Designing a nanobody against a glycosyl transferase family 1 protein

The target is a glycosyl transferase family 1 domain-containing protein from Thermodesulfobacteriota.

Target sequence: MLVGALGNIRPAKGYDSLLKAARIVVDNYPNTYFAVAGEGKGEIFEKLVDLKQELGLNNNFFFIGHHSNPAKFLNNLDIFVLSSLSEGFSISTIEAMASSLPIVATKCGGPEEIISDDIDGVLAGAGNPRDIADAIMMLLASAELRGQIAKNASLTANAKFSNQAMIGNYSTLYTSFEDRFRRWRWS

Starting nanobody, numbered sequentially rather than by an antibody scheme: QVKLEESGGGLVQAGGSLRLSCAASGSISDIYVMGWFRQAPGKEREFVADIYLVLNIIYYADSVKGRFTIYRDNYKNTVYLQMNSLKPEDTAVYYCNARDNATEKHYWGQGTQVTVSS

Predicted complex (target, then binder):
């Protein structure tokens, strides 16, 4: 199972909380992998790399850097996570919903205005690694719940953002969802 | 440390094909992505393709998408770049690259010349 986050590495993205949550998740689900797609540099990034090693996550957690095709990254995920401490209008959350992904997002200013908790995503406390981990593990434990949340997320994105270019290709979104749903039933 | 050995470069006519190989050796247990960059004379080194070995994700530069294919063989430490429909603008030195997940350190091969004649 692949859990992913999208966005450049900054303190407000809360990737330290995500790393700590990943340690809890991997303790209970050792075949879970995490990827962060976004540019990282300098002292902030170096501290996160050090924390990843300190937590023993070098086999399960990957900072993959920036790539120009976020849709390609999202289509490889099983679960999307937003771990931000502070977020305005979250484009990456909407992109993930439009990709029919089950979502975990922190209550950090933006996501709670988009997501109806336990319906089209799972809301978690910002800066709370245990709460983030529990939300991820709830989705890992139930293919049915992942399927329901992913479908509802796509409907929400369509209803609110149907005029945006990222949402205009619904045939691609349905194909990606069906492929992920088959993988979940086989694992 | 990590050693990267490229092979497979050469001279080819436009429209032709080449296959590059990159073999990794040494302390490779933390290598999580391998890929290819290229540098034409007078230009900066540019991304071509990579493959994420654990995550199984593949990326291509737009200029090569549909013509180049990156792949690895059966868990050997070798990554290939199949280059089809080659154009004169593909002429460059091609470098293998690998990243270490524990340190985020990059390793580079020595490069292999690809020359595409019109």
């Amino acid at each position: 199972m692949l859990v992913g986050a999208l966005g450049n590495i900054r303190p407000a993205k809360g990737y330290d909380s995500l790393l700590k949550a990943a340690r809890i998740v991997v303790d209970n689900y050792p075949n879970t992998y995490f990827a962060v797609a976004g540019e990282g540099k300098g002292e902030i990034f170096e501290k996160l790399v050090d924390l990843k090693q300190e937590l023993g996550l070098n086999n399960n957690f990957f900072f993959i850097g920036h790539h120009s095709n976020p849709a390609k990254f999202l289509n490889n995920l099983d679960i999307f996570v937003l771990s931000s401490l502070s977020e305005g209008f979250s484009i990456s959350t909407i992109e993930a919903m439009a990709s029919s992904l089950p979502i975990v997002a922190t209550k950090c200013g933006g996501p709670e205005e988009i997501i109806s908790d336990d319906i089209d995503g799972v809301l978690a406390g910002a800066g709370n690694p245990r709460d983030i981990a529990d939300a991820i593990m709830m989705l890992l434990a139930s293919a049915e719940l992942r399927g329901q949340i992913a479908k509802n997320a796509s409907l929400t994105a369509n209803a609110k953002f149907s005029n945006q270019a990222m949402i205009g290709n619904y045939s691609t979104l349905y194909t990606s969802f069906e492929d992920r749903f088959r993988r979940w039933r086989w694992s | 440390q990590v050693k990267l050995e490229e092979s497979g470069g050469g001279l080819v006519q436009a429209g032709g094909s080449l296959r590059l190989s990159c073999a990794a050796s040494g302390s490779i247990s933390d290598i999580y992505v391998m890929g290819w960059f290229r540098q034409a004379p007078g230009k900066e080194r540019e991304f071509v393709a990579d493959i994420y070995l654990v995550l199984n994700i593949i990326y291509y530069a737009d200029s090569v998408k549909g013509r180049f294919t990156i792949y690895r063989d059966n868990y050997k430490n070798t990554v290939y770049l199949q280059m089809n429909s080659l154009k004169p603008e593909d002429t460059a030195v091609y470098y293998c690259n690998a990243r270490d997940n524990a340190t985020e350190k990059h390793y580079w091969g020595q490069g292999t010349q690809v020359t595409v004649s019109s």

All structures and binding outcomes here are computed, not measured.

Trial 1 mutates the binder's Asp30 to Phe, Tyr32 to Phe and Tyr52 to Arg. In prediction, the variant looks like a far worse binder than the starting design, our first incumbent. Tyr52, in CDR2, lies against target Ile64 and His67, hydrogen bonding to His67 and the Ile64 backbone. Flexible arginine may replace that ring poorly, but the variant has no reliable pose to inspect.

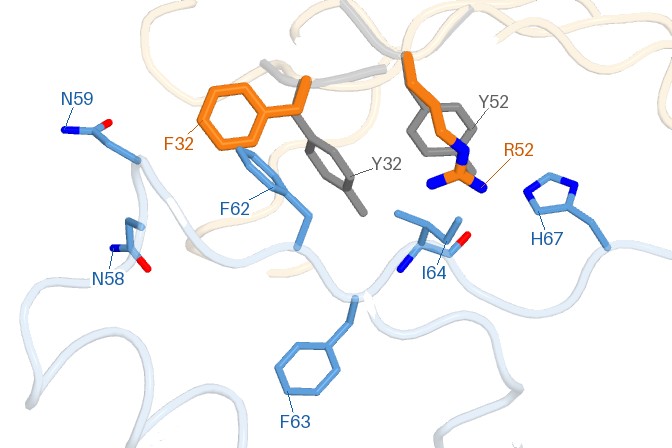
Tyr32 to Phe and Tyr52 to Arg are overlaid on the earlier pose, with old side chains gray, new ones orange, and target residues including Phe62, Ile64 and His67 blue. The close-ups each come from a single predicted structure, whose polar contacts are dashed; a bond that most other predictions lack is treated as absent in the text.

Trial 2 changes Val33 to Ala, Asn56 to Gly and Glu104 to Gly. Predicted affinity relative to the incumbent falls sharply. Only Glu104, in CDR3, makes substantial contacts, resting on the target's helical Phe45 and Val49 and forming a salt bridge with its Lys52. Glycine can do neither, which may be why no dependable pose emerges.

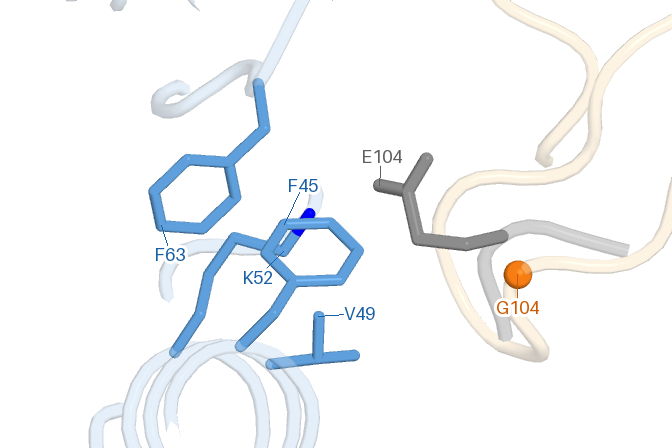
Glu104 to Gly is overlaid on the earlier pose beside target Phe45, Val49 and Lys52.

Trial 3 combines Tyr32 to Phe, Tyr52 to Asp, Leu55 to Ile and Glu104 to Asp. Computed affinity comes out far behind the incumbent's. The new contacts are uncertain, but aspartate removes the ring at 52 and may be too short at 104 to reach the target helix.

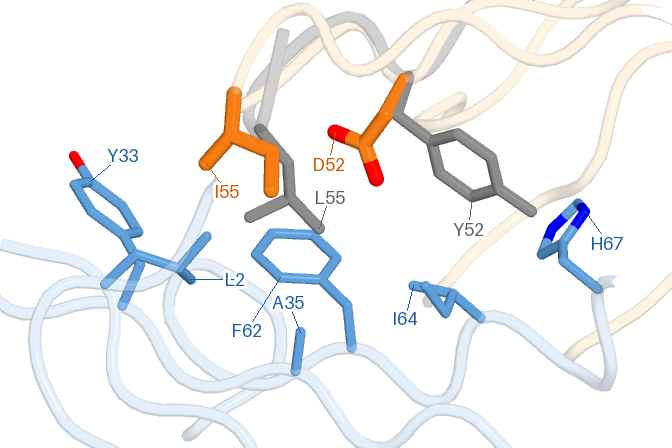
Leu55 to Ile and Tyr52 to Asp are overlaid on the earlier pose near target Phe62, Ile64 and His67.

Trial 4 changes Asp50 to Thr, Asn56 to Arg, Ile57 to Leu and Asn101 to Asp. Modelled binding worsens greatly, leaving no trustworthy pose. Asn101 hydrogen bonds to target Lys52 and the backbone of target Asn58 and Phe61. Aspartate has a similar shape, but its side chain cannot donate hydrogen bonds, making it a plausible culprit.

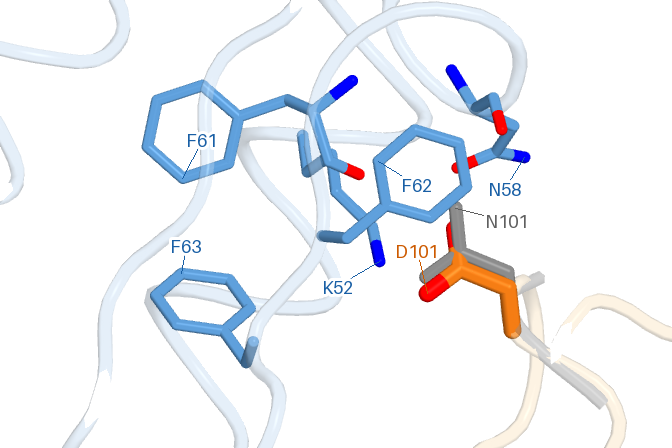
Asn101 to Asp is overlaid on the earlier pose among target Lys52, Asn58 and Phe61.

Trial 5 mutates Leu55 to Glu, Ile58 to Val and Tyr59 to Phe. The variant is predicted to be a much poorer binder. Leu55 covers target Phe62, while Tyr59 leans on target His67 and Lys72. A charge beside the nonpolar Phe62 may be costly, though the new arrangement is unresolved.

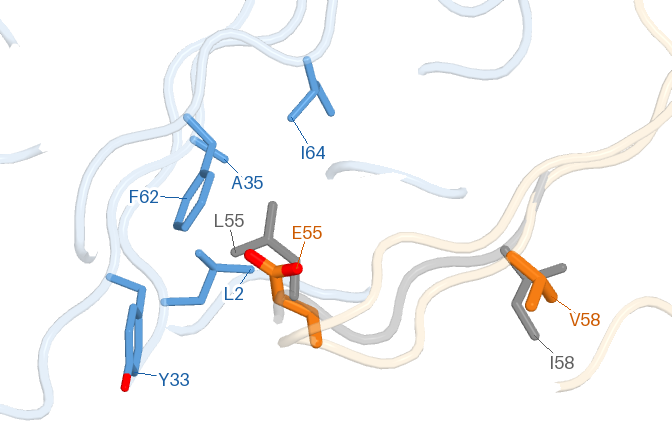
Leu55 to Glu and Ile58 to Val are overlaid on the earlier pose, with target Tyr33 and Phe62.

Trial 6 pairs Ile58 to Gln with Arg99 to Phe. Expected affinity drops steeply, and no clear pose remains. Ile58 only grazes target Lys72, whereas Arg99 hydrogen bonds to the backbone of target Ile64. A phenyl ring cannot supply that bond, which may contribute.

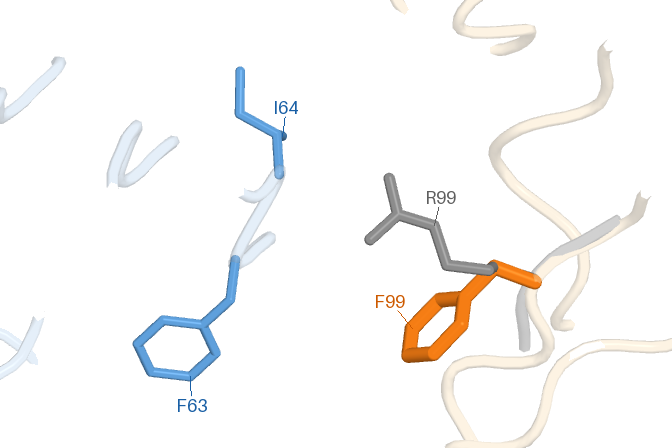
Arg99 to Phe is overlaid on the earlier pose beside target Phe63 and Ile64.

Trial 7 changes Val54 to Gly, Tyr59 to Leu and Asn101 to Met. Predicted affinity trails the incumbent's by a wide margin. Glycine removes the side chain touching target Tyr33 and Phe62, leucine removes a ring, and methionine lacks the bonding amide. Any of these could explain why the variant cannot be reliably placed.

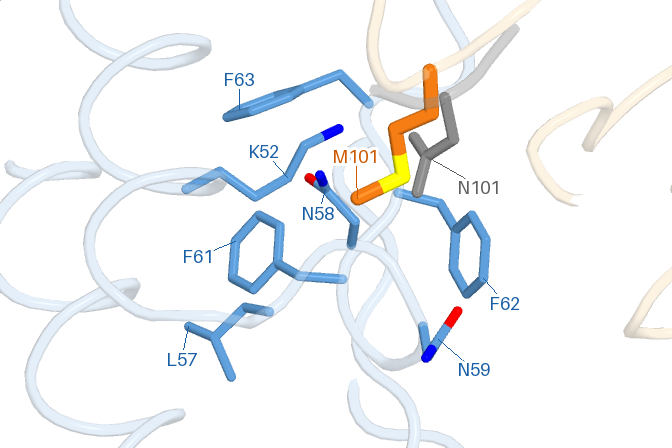
Asn101 to Met is overlaid on the earlier pose among target Lys52, Asn58 and Phe61.

Trial 8 pairs Tyr52 to Trp with Glu104 to Gln. Predicted binding improves, and this variant becomes the incumbent. Trp52 gives up tyrosine's hydrogen bonds and lies on target Ala35, Phe62 and Ile64, while binder Leu55 shifts from Phe62 to target Leu2 and Tyr33. Gln104 loses the salt bridge but still rests on target Phe45 and Val49, suggesting that reach matters more than charge here. Neither mutation can be credited alone.

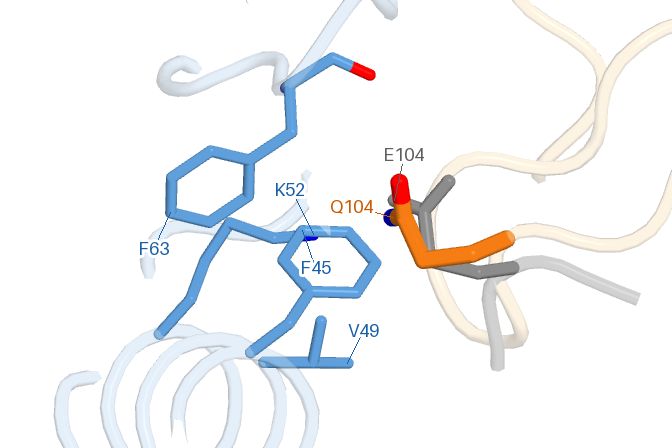
Glu104 to Gln appears beside target Phe45, Val49 and Lys52.

Trial 9 mutates Leu55 to Ala and Asn101 to Asp. As modelled, the variant looks much weaker than the new incumbent, with no convincing pose. Alanine probably cannot reach target Leu2 and Tyr33, and aspartate again removes the donor from the hydrogen bond network at 101.

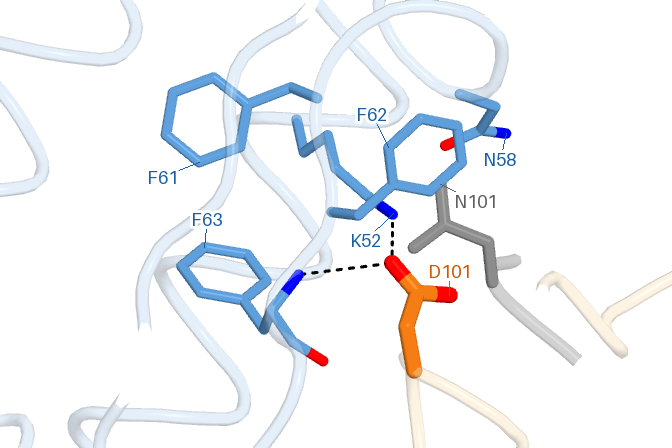
Asn101 to Asp appears among target Lys52, Asn58 and Phe61.

Trial 10 combines Asp30 to Ser, Tyr59 to Phe, Arg99 to Trp and Asn101 to Asp. Computed affinity falls heavily. In this incumbent Tyr59 hydrogen bonds to target Asn76, so polar contacts at 59, 99 and 101 are all at risk. Without a dependable pose, their shares in the loss stay unknown.

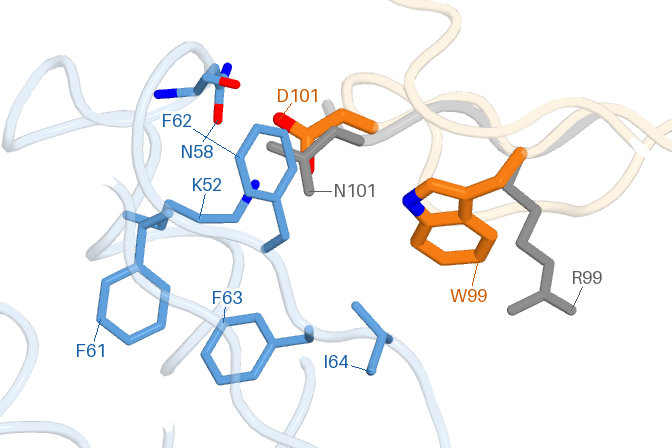
Asn101 to Asp and Arg99 to Trp are overlaid on the earlier pose near target Lys52, Phe61 and Ile64.

Trial 11 changes Ile28 to Thr, Asp30 to Asn, Trp52 to Tyr and Leu53 to Phe. Predicted affinity comes out ahead, and all four are carried forward alongside Gln104. Tyr52 recovers its hydrogen bonds to target Ile64 and His67, and binder Val54 and Leu55 return to target Phe62. Positions 28 and 53 make no lasting contact, and Asn30 merely brushes target Asn59, so contacts do not explain any part they play.

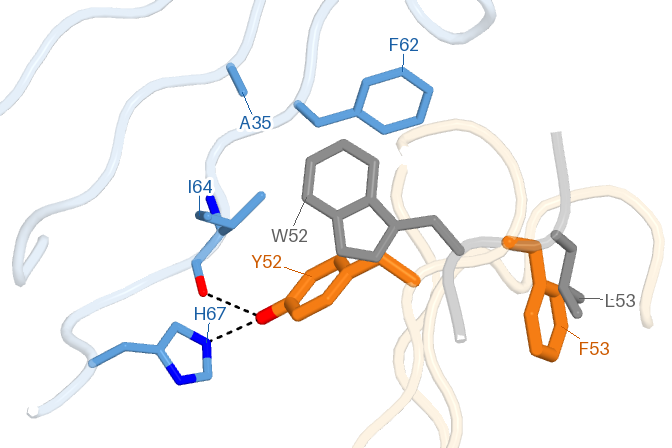
Trp52 to Tyr and Leu53 to Phe appear with target Ala35, Phe62, Ile64 and His67.

Trial 12 mutates Tyr32 to Lys, Ile57 to Pro, Ile58 to Tyr and Arg99 to Ala. Modelled binding worsens severely, and the pose is unresolved. Likely costs include losing the ring against target Phe62 and the arginine bond to target Ile64. Proline may also distort CDR2.

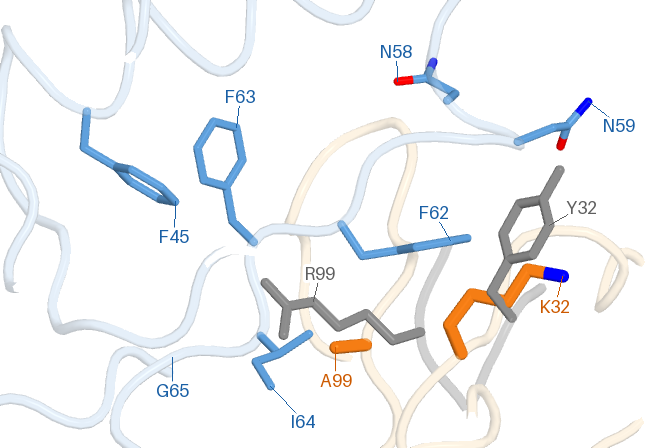
Tyr32 to Lys and Arg99 to Ala are overlaid on the earlier pose near target Phe62 and Ile64.

Trial 13 changes Leu55 to Phe, Ile57 to Arg and Ile58 to Glu. In prediction, the variant looks neither better nor worse, so the incumbent stays. Phe55 extends from target Phe62 to Leu2 and Tyr33, Arg57 adds a salt bridge to target Asp78 and a bond to the Asn76 backbone, and Glu58 remains peripheral. However, binder Tyr52 loses both hydrogen bonds and its contact with target His67, perhaps cancelling those gains.

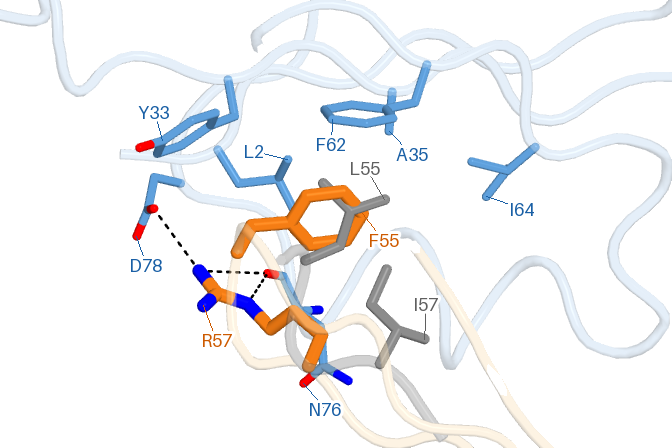
Leu55 to Phe and Ile57 to Arg appear with target Leu2, Tyr33, Phe62, Asn76 and Asp78.

Trial 14 combines Asn30 to Phe, Tyr32 to Phe and Asn56 to Gly. Predicted affinity rises, giving a new incumbent. Phe30 settles against target Asn58, where asparagine only skimmed that loop, and Phe32 keeps the contact with target Phe62. Gly56 stays marginal, but its neighbour Ile57 now also reaches target Phe73. The added packing may explain the joint gain. Both phenylalanines also appear in trial 1, pointing suspicion there toward Arg52, although the backgrounds differ.

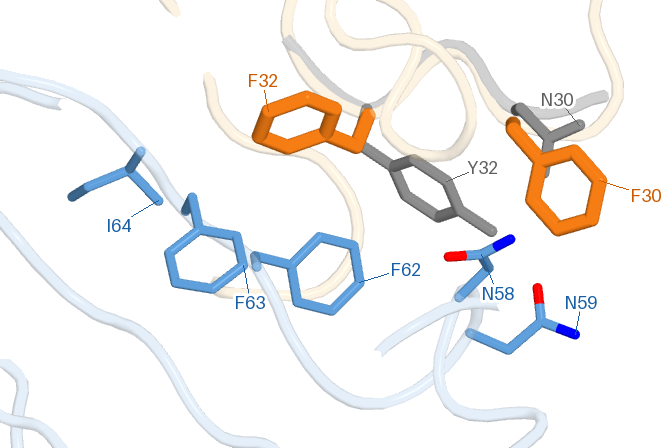
Tyr32 to Phe and Asn30 to Phe appear beside target Asn58, Asn59 and Phe62.

Trial 15 changes Phe32 to Leu, Tyr52 to Gly, Ile57 to Val and Asn101 to Phe. Computed affinity lands far behind the incumbent's, with no credible pose. Stripping the hydrogen bonding side chains from both 52 and 101 probably loosens the hold on target Phe61 through His67.

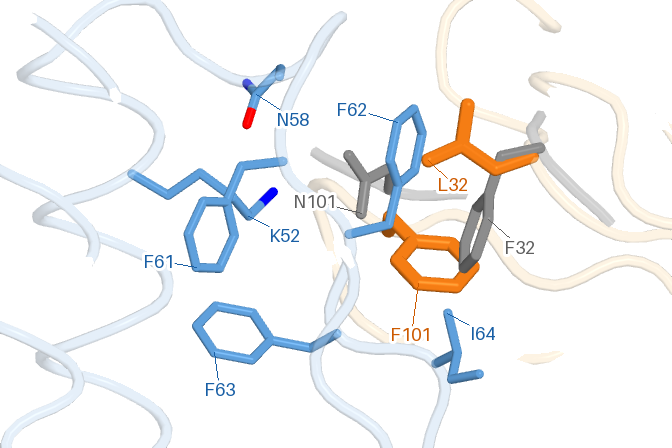
Asn101 to Phe and Phe32 to Leu are overlaid on the earlier pose near target Lys52, Phe61 and Phe62.

The best design comes from trial 14 and is predicted to bind far better than the start, with a confidently modelled interface. Its net mutations are Ile28 to Thr, Asp30 to Phe, Tyr32 to Phe, Leu53 to Phe, Asn56 to Gly and Glu104 to Gln.

Final sequence: QVKLEESGGGLVQAGGSLRLSCAASGSTSFIFVMGWFRQAPGKEREFVADIYFVLGIIYYADSVKGRFTIYRDNYKNTVYLQMNSLKPEDTAVYYCNARDNATQKHYWGQGTQVTVSS

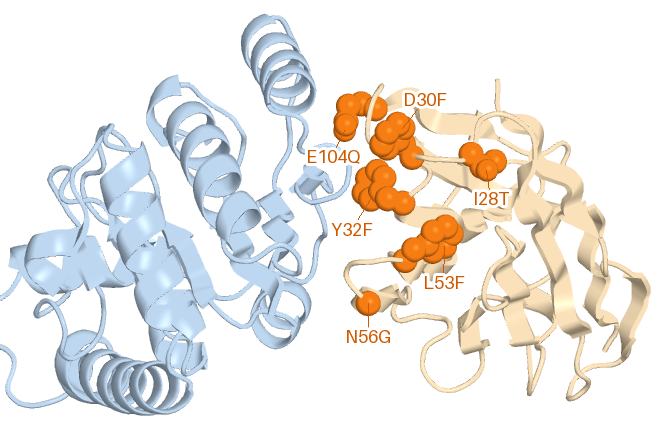
The final complex shows the target in pale blue and the binder in pale orange, with side chains that differ from the start as orange spheres.

The predictions favor a binder that covers the target's nonpolar surface around Phe62 and Ile64 while hydrogen bonding to the nearby backbone. On the binder, that means aromatic rings at 32 and 52, with tyrosine at 52 supplying both packing and bonds, plus Arg99 and Asn101 as polar anchors. Hydrophobic side chains at 54, 55 and 57, together with Phe30 and Tyr59, extend the contact, although 57 also accommodates arginine. Position 104 appears to need enough length to reach target Phe45 and Val49, but no charge.

The predictions disfavor variants that replace Asn101 or Arg99, remove the ring at 32 or 52, shorten 104, or make 55 tiny or charged. Each such change comes bundled with others, so these cautions remain inferences.